The target is an enamine/imine deaminase from Budviciaceae, possibly a single domain of the protein.

Target sequence: MRKTGWFFIIAATLFSAGVSQAAQRNVITPEGAKPSKLFSPAIEANGLIFTSGQLALDPASGKIEGDIEAQTRQAMKNLQTVLAAGGSSLDHLVKINIYLKNIDDYAKMNQVYVTFFNGAPPARTALQVGNIPMDGLIEIEGIAVKR

The site spans two helical stretches of the target, R73 to T81 and Q111 to F116, with loop residues E31, G32, D58 to A60, F117 and N118 around them.

The starting design is a 70-residue minibinder: DERRRRMLEALRERYKRMDSTYFKLLDILAALLRAPDSEETRRRRRALRRRLAVLFDAEVEVVAEIRALQ

Its first helix lays hydrophobic side chains along the site and forms salt bridges from D19 to target K77 and from D27 to target R73. Its second helix pairs E59 with target K77, rests F56 on target Q80 and T81, and hydrogen-bonds through R49 around target N118. Every structure and outcome here is a computed prediction, untested by experiment. All mutations are in the binder, and each variant is built on the current lead, initially this design.

Does the variant with I28→E and F56→Y improve binding?

Result: No, it is a predicted regression. Binder I28 has no steady target contact, while F56 lies against target Q80 and T81. The variant cannot be placed reliably on the target, so contacts do not show which mutation is responsible.

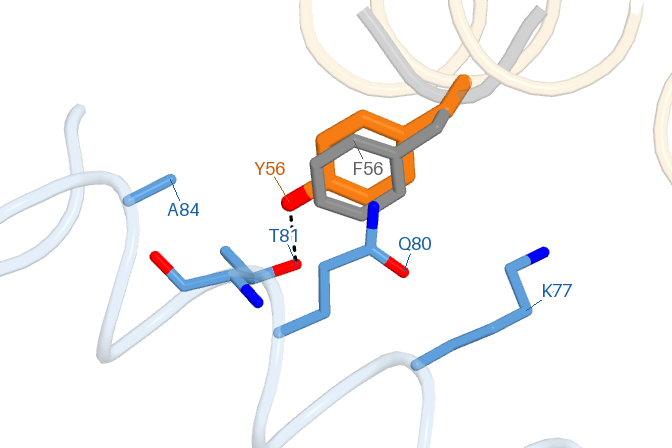
F56→Y near target K77, Q80, T81 and A84, with the old side chain gray, the new one orange and target residues blue. In every panel, a dashed line is a polar contact in that particular model; the text counts only contacts that most of the models share.

What is the call on F23→L with I66→V: keep, cut or indifferent?

Result: Cut; predicted binding worsens. Binder F23 leans on target R73, and I66 on target A60. Both replacements are smaller and may cover less surface, though no dependable bound structure emerges to confirm this.

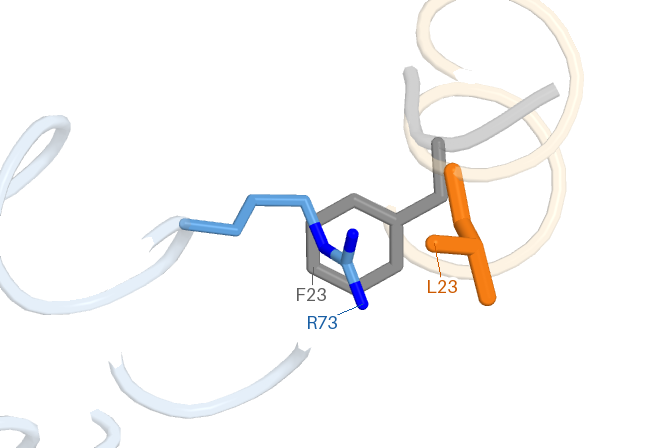
F23→L beside target R73.

What do L52→R and F56→Y do to affinity?

Result: They lower predicted affinity sharply. On the second helix, a leucine without steady target contact becomes charged, and the ring facing target Q80 and T81 gains a hydroxyl. The variant's placement is uncertain, leaving the drop unexplained.

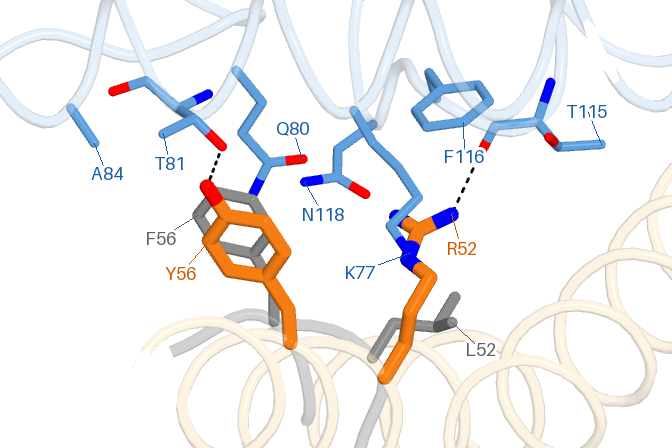
F56→Y and L52→R with target Q80, T81, T115 and F116.

Does F23→T with F56→Y favour binding or disfavour it?

Result: It favours predicted binding, and this variant becomes the current lead. Binder T23 keeps the contact with target R73 and adds a hydrogen bond to it. Y56 still rests on target Q80 and now hydrogen-bonds to T81, including its backbone. These bonds appear to outweigh losses that include binder D27's salt bridge to target R73. Since Y56 also occurs in two poorer variants, it cannot take the credit alone.

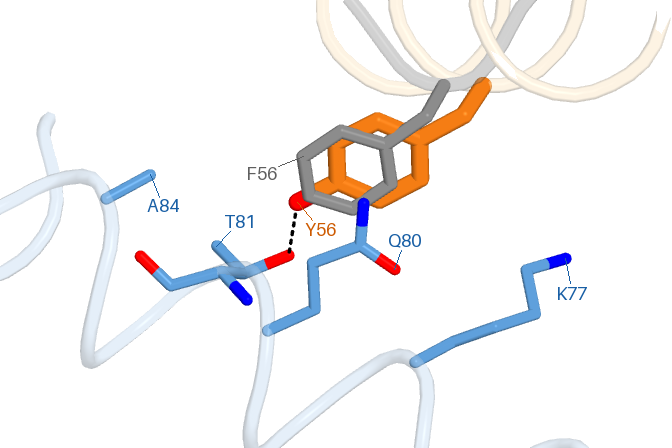
F56→Y among target K77, Q80, T81 and A84.

Could you assess whether Y22→M and Y56→R make a better or a worse binder?

Result: A much worse binder, as modelled. Binder M22 keeps the contact with target K77 but loses R73. R56 lies against target F116, giving up Q80 and the hydrogen bonds to T81. New bonds from binder Y15 to target Q74 and K77 apparently cannot compensate.

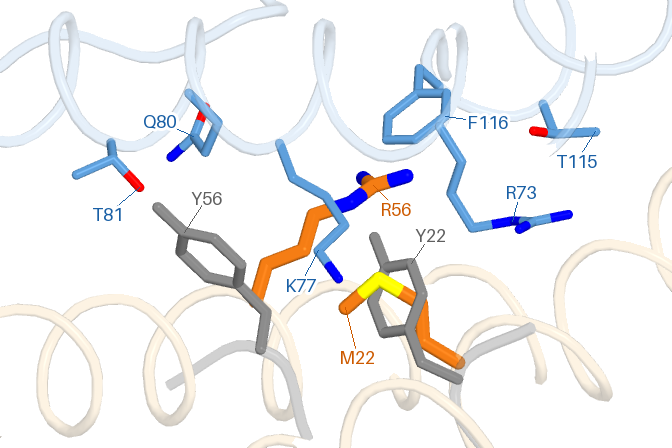
Y56→R and Y22→M with target R73, K77, Q80, T81 and F116.

Is T23→M with V63→N an improvement?

Result: No, a large predicted regression. Methionine lacks the hydroxyl that binder T23 offers target R73, and asparagine puts a polar amide where V63 meets target P59. Either could matter, but the variant has no trustworthy bound arrangement to inspect.

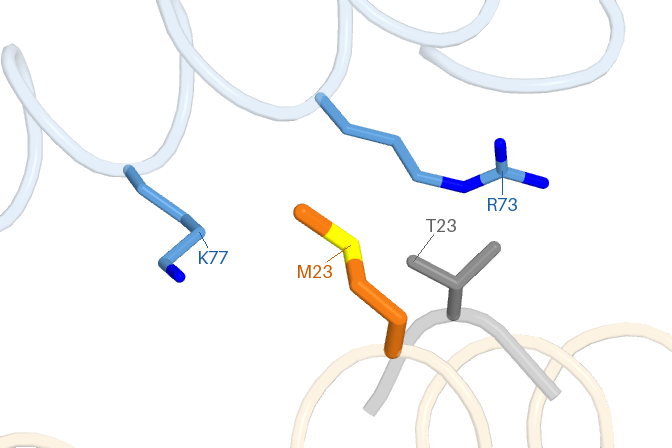
T23→M near target R73 and K77.

Should Y15→D with E59→W be kept or cut?

Result: Cut; expected binding worsens greatly. The mutations remove a ring lying on target P59 and A60 and an acid paired with target K77. Lost packing and charge pairing are plausible causes, although where this variant sits is unresolved.

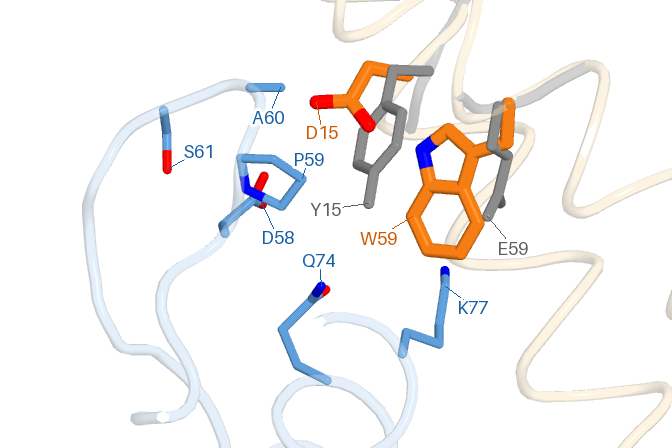
Y15→D and E59→W, laid onto the earlier design's pose, near target D58, P59, A60 and K77.

What happens to affinity with R49→D and I66→M?

Result: It is predicted to fall steeply. Binder R49 hydrogen-bonds to target N118 and the backbone of T115 and F117, while I66 touches target A60. No reliable complex emerges, but a short, negative aspartate is unlikely to replace arginine as a hydrogen-bond donor.

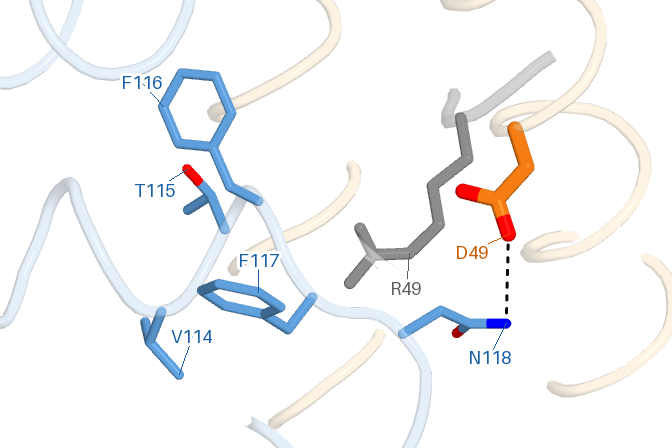
R49→D beside target V114 through N118.

Do L26→T and L52→R favour binding or disfavour it?

Result: They favour it in the prediction, and both join T23 and Y56 in the current lead. Binder T26 retains target R73 and T115 but releases F116. R52, unlike the leucine, lies against target T115 and F116 and hydrogen-bonds to T115's side chain and backbone. Binder Y22 also reaches target F116, while R49 loses its bond to target T115. The smaller threonine may make room for arginine, which fares badly in the earlier variant retaining L26, though neither mutation is tested alone.

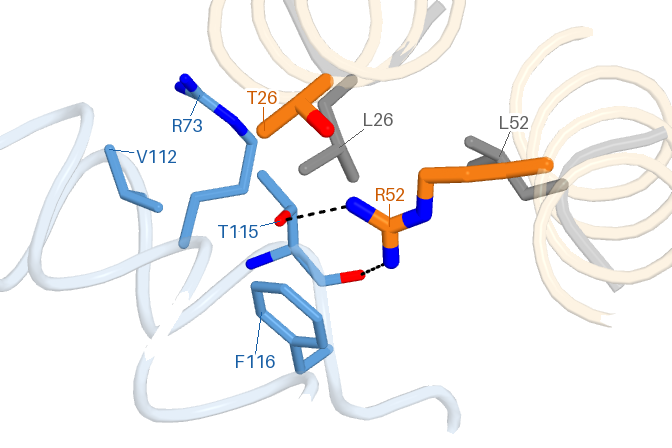
L26→T and L52→R with target R73, V112, T115 and F116.

Would T23→F and Y56→F make this a better or a worse binder?

Result: A far worse one, by prediction. The restored phenylalanines still meet the target, F23 at R73 and F56 at K77, Q80 and T81, but the hydrogen bonds to R73 and T81 vanish. This suggests that one or both hydroxyls supply something packing alone cannot.

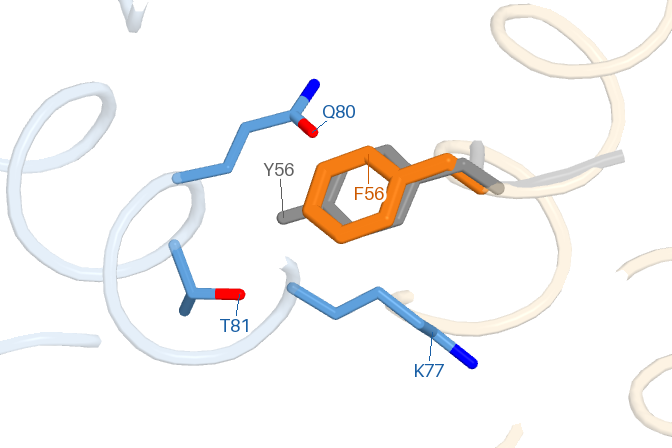
Y56→F beside target K77, Q80 and T81.

Does A64→R with E65→L improve binding?

Result: No; computed binding is about the same, and neither mutation is carried forward. Neither original residue holds a steady target contact. Binder R64 now reaches target E31, with no evident benefit, while L65 stays out of the interface.

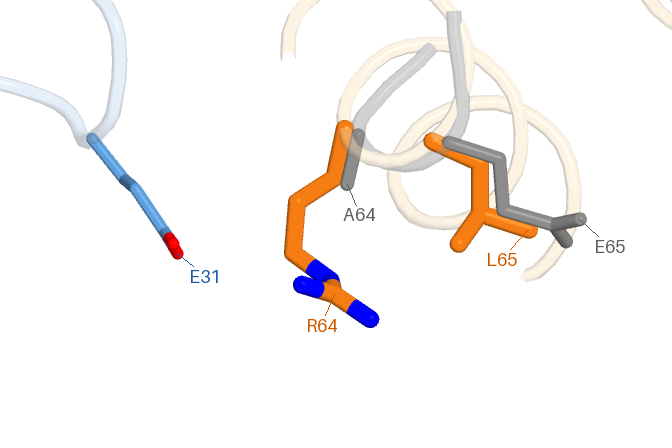
A64→R and E65→L with target E31.

Keep, cut or indifferent: how do R67→H and Q70→R fare?

Result: Indifferent; predicted binding is flat, so the current lead stands. Binder position 67 trades a hydrogen bond to the backbone of target E31 for one to that of P59. R70 bonds to the backbone of target A60, which Q70 only grazes. The binder's tip seems to tolerate alternative backbone contacts.

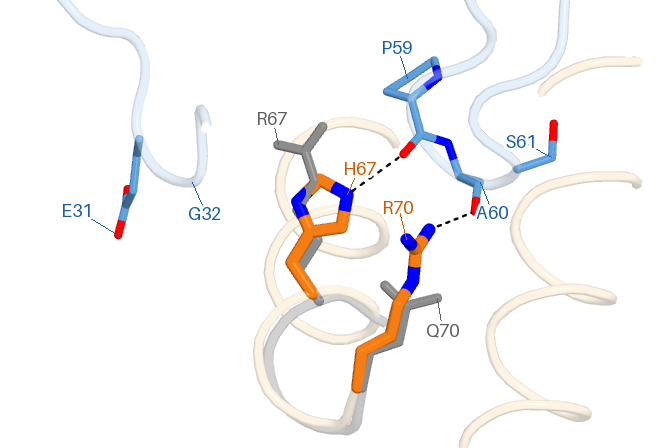
R67→H and Q70→R near target E31, G32, P59 and A60.

How do I66→N and R67→K affect affinity?

Result: They lower modelled affinity. Binder position 66 only brushes target A60 with either side chain. K67 loses arginine's hydrogen bond to the target E31 backbone and merely skims E31, G32 and P59. That unreplaced bond may explain the decline, though N66 could contribute.

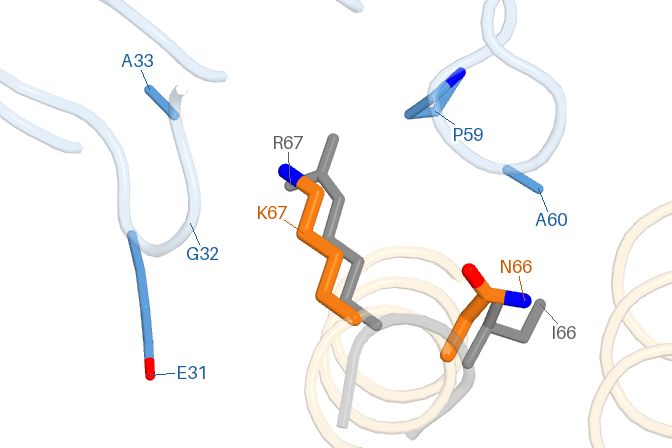
R67→K and I66→N near target E31, G32, P59 and A60.

Is binding favoured or disfavoured by R52→G with E59→D?

Result: Strongly disfavoured, according to the prediction. Glycine removes the side chain holding target T115 and F116 and tends to destabilise helices. Aspartate keeps the charge but may fall short of target K77. These remain inferences, as the variant finds no convincing position on the target.

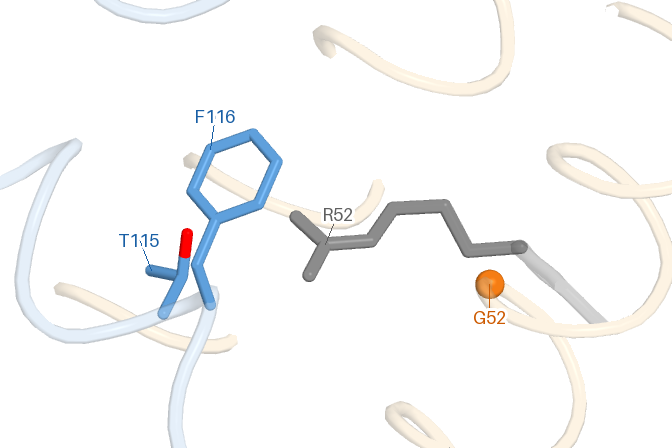
R52→G beside target T115 and F116.

Can you judge whether L29→S and R52→L give a better or a worse binder?

Result: A much worse binder is predicted. Binder L29 and R52 both contact target T115. Serine offers less nonpolar surface, and leucine cannot supply arginine's hydrogen bonds, so this patch probably loosens, although the bound geometry is uncertain.

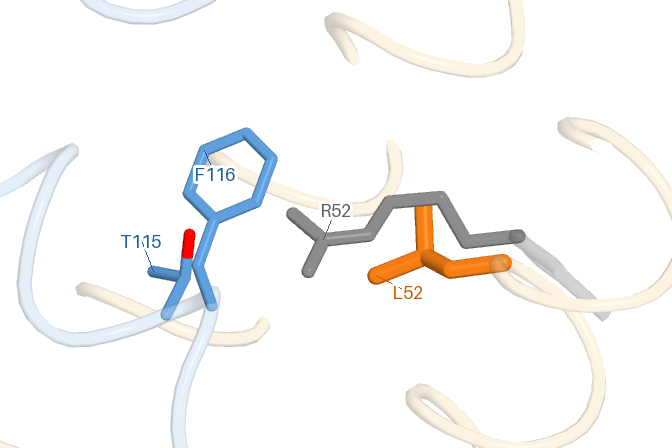
R52→L beside target T115 and F116.

Does the Y15→W and L29→F variant represent an improvement?

Result: No, predicted binding regresses markedly. Binder W15 extends the contact from target A60 to D58 and P59, and F29 stays on target T115, but binder R52 loses target F116. Extra bulk may disturb that neighbouring contact; touching more residues does not ensure a better fit.

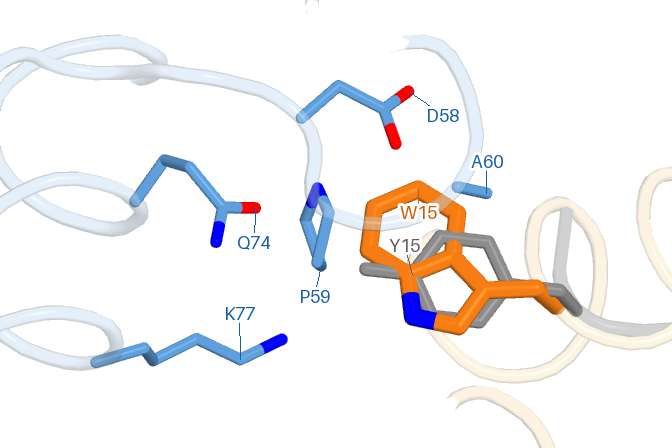
Y15→W with target D58, P59, A60, Q74 and K77.

What is the verdict on Y22→F with L29→F: keep or cut?

Result: Cut; computed binding worsens greatly. Binder F22 retains target R73, K77 and F116, F29 retains target T115, and I66 settles onto target A60. Yet binder R52 again loses target F116. The shared F29 is a reasonable suspect, but it is never tested alone.

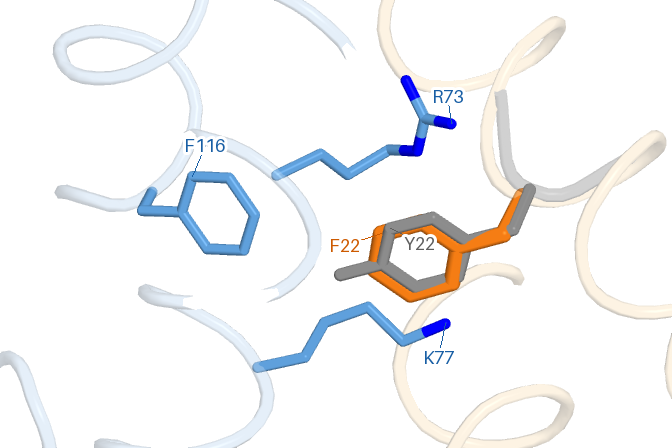
Y22→F among target R73, K77 and F116.

What do L29→W and R67→M do to affinity?

Result: They greatly reduce expected affinity. Tryptophan may crowd the spot where binder L29 meets target T115, and methionine cannot reproduce R67's hydrogen bond to the target E31 backbone. Without a credible bound structure, the cause stays open.

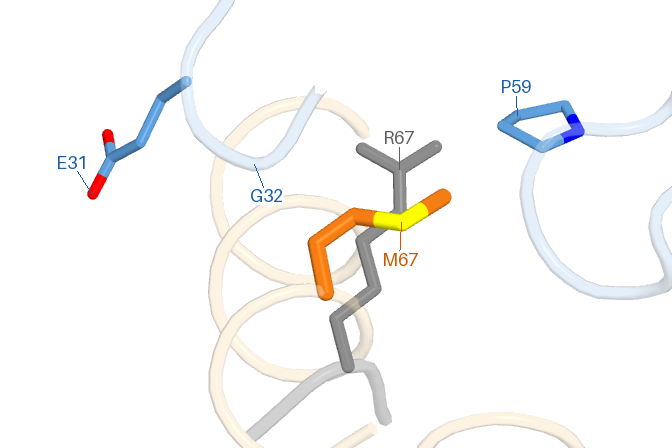
R67→M near target E31, G32 and P59.

Which design is best overall?

It carries F23→T, L26→T, L52→R and F56→Y. Its interface is modelled with confidence, and it is predicted to bind far better than the starting design.

Final sequence: DERRRRMLEALRERYKRMDSTYTKLTDILAALLRAPDSEETRRRRRALRRRRAVLYDAEVEVVAEIRALQ

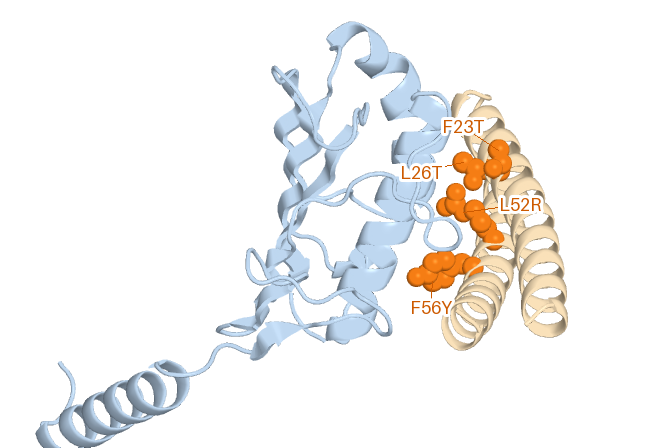
The whole final complex, with the target pale blue, the binder pale orange and side chains that differ from the start as orange spheres.

What does this target want from a binder?

The predictions favour side chains that both pack and hydrogen-bond along the target's helices: binder T23 at target R73, Y56 at target Q80 and T81, and R52 at target T115 and F116, accompanied by a small T26. These gains come in pairs, T23 with Y56 and T26 with R52, and are best kept together.

Around them, the favoured binder pairs acidic D19 and E59 with target K77, lays aromatic Y22 across target R73, K77 and F116, and reaches target F117 and N118 with R49. Further packing comes from binder Y15 on target A60, V63 on target P59, and L29 and L33 around target T115.

The binder's C-terminal end appears more tolerant, though a hydrogen bond from position 67 to the target backbone seems worth keeping. With the caution that every variant changes two residues, the predictions argue against bulky aromatics at binder position 29, removing the hydroxyls at 23 and 56, and replacing R49, R52 or E59.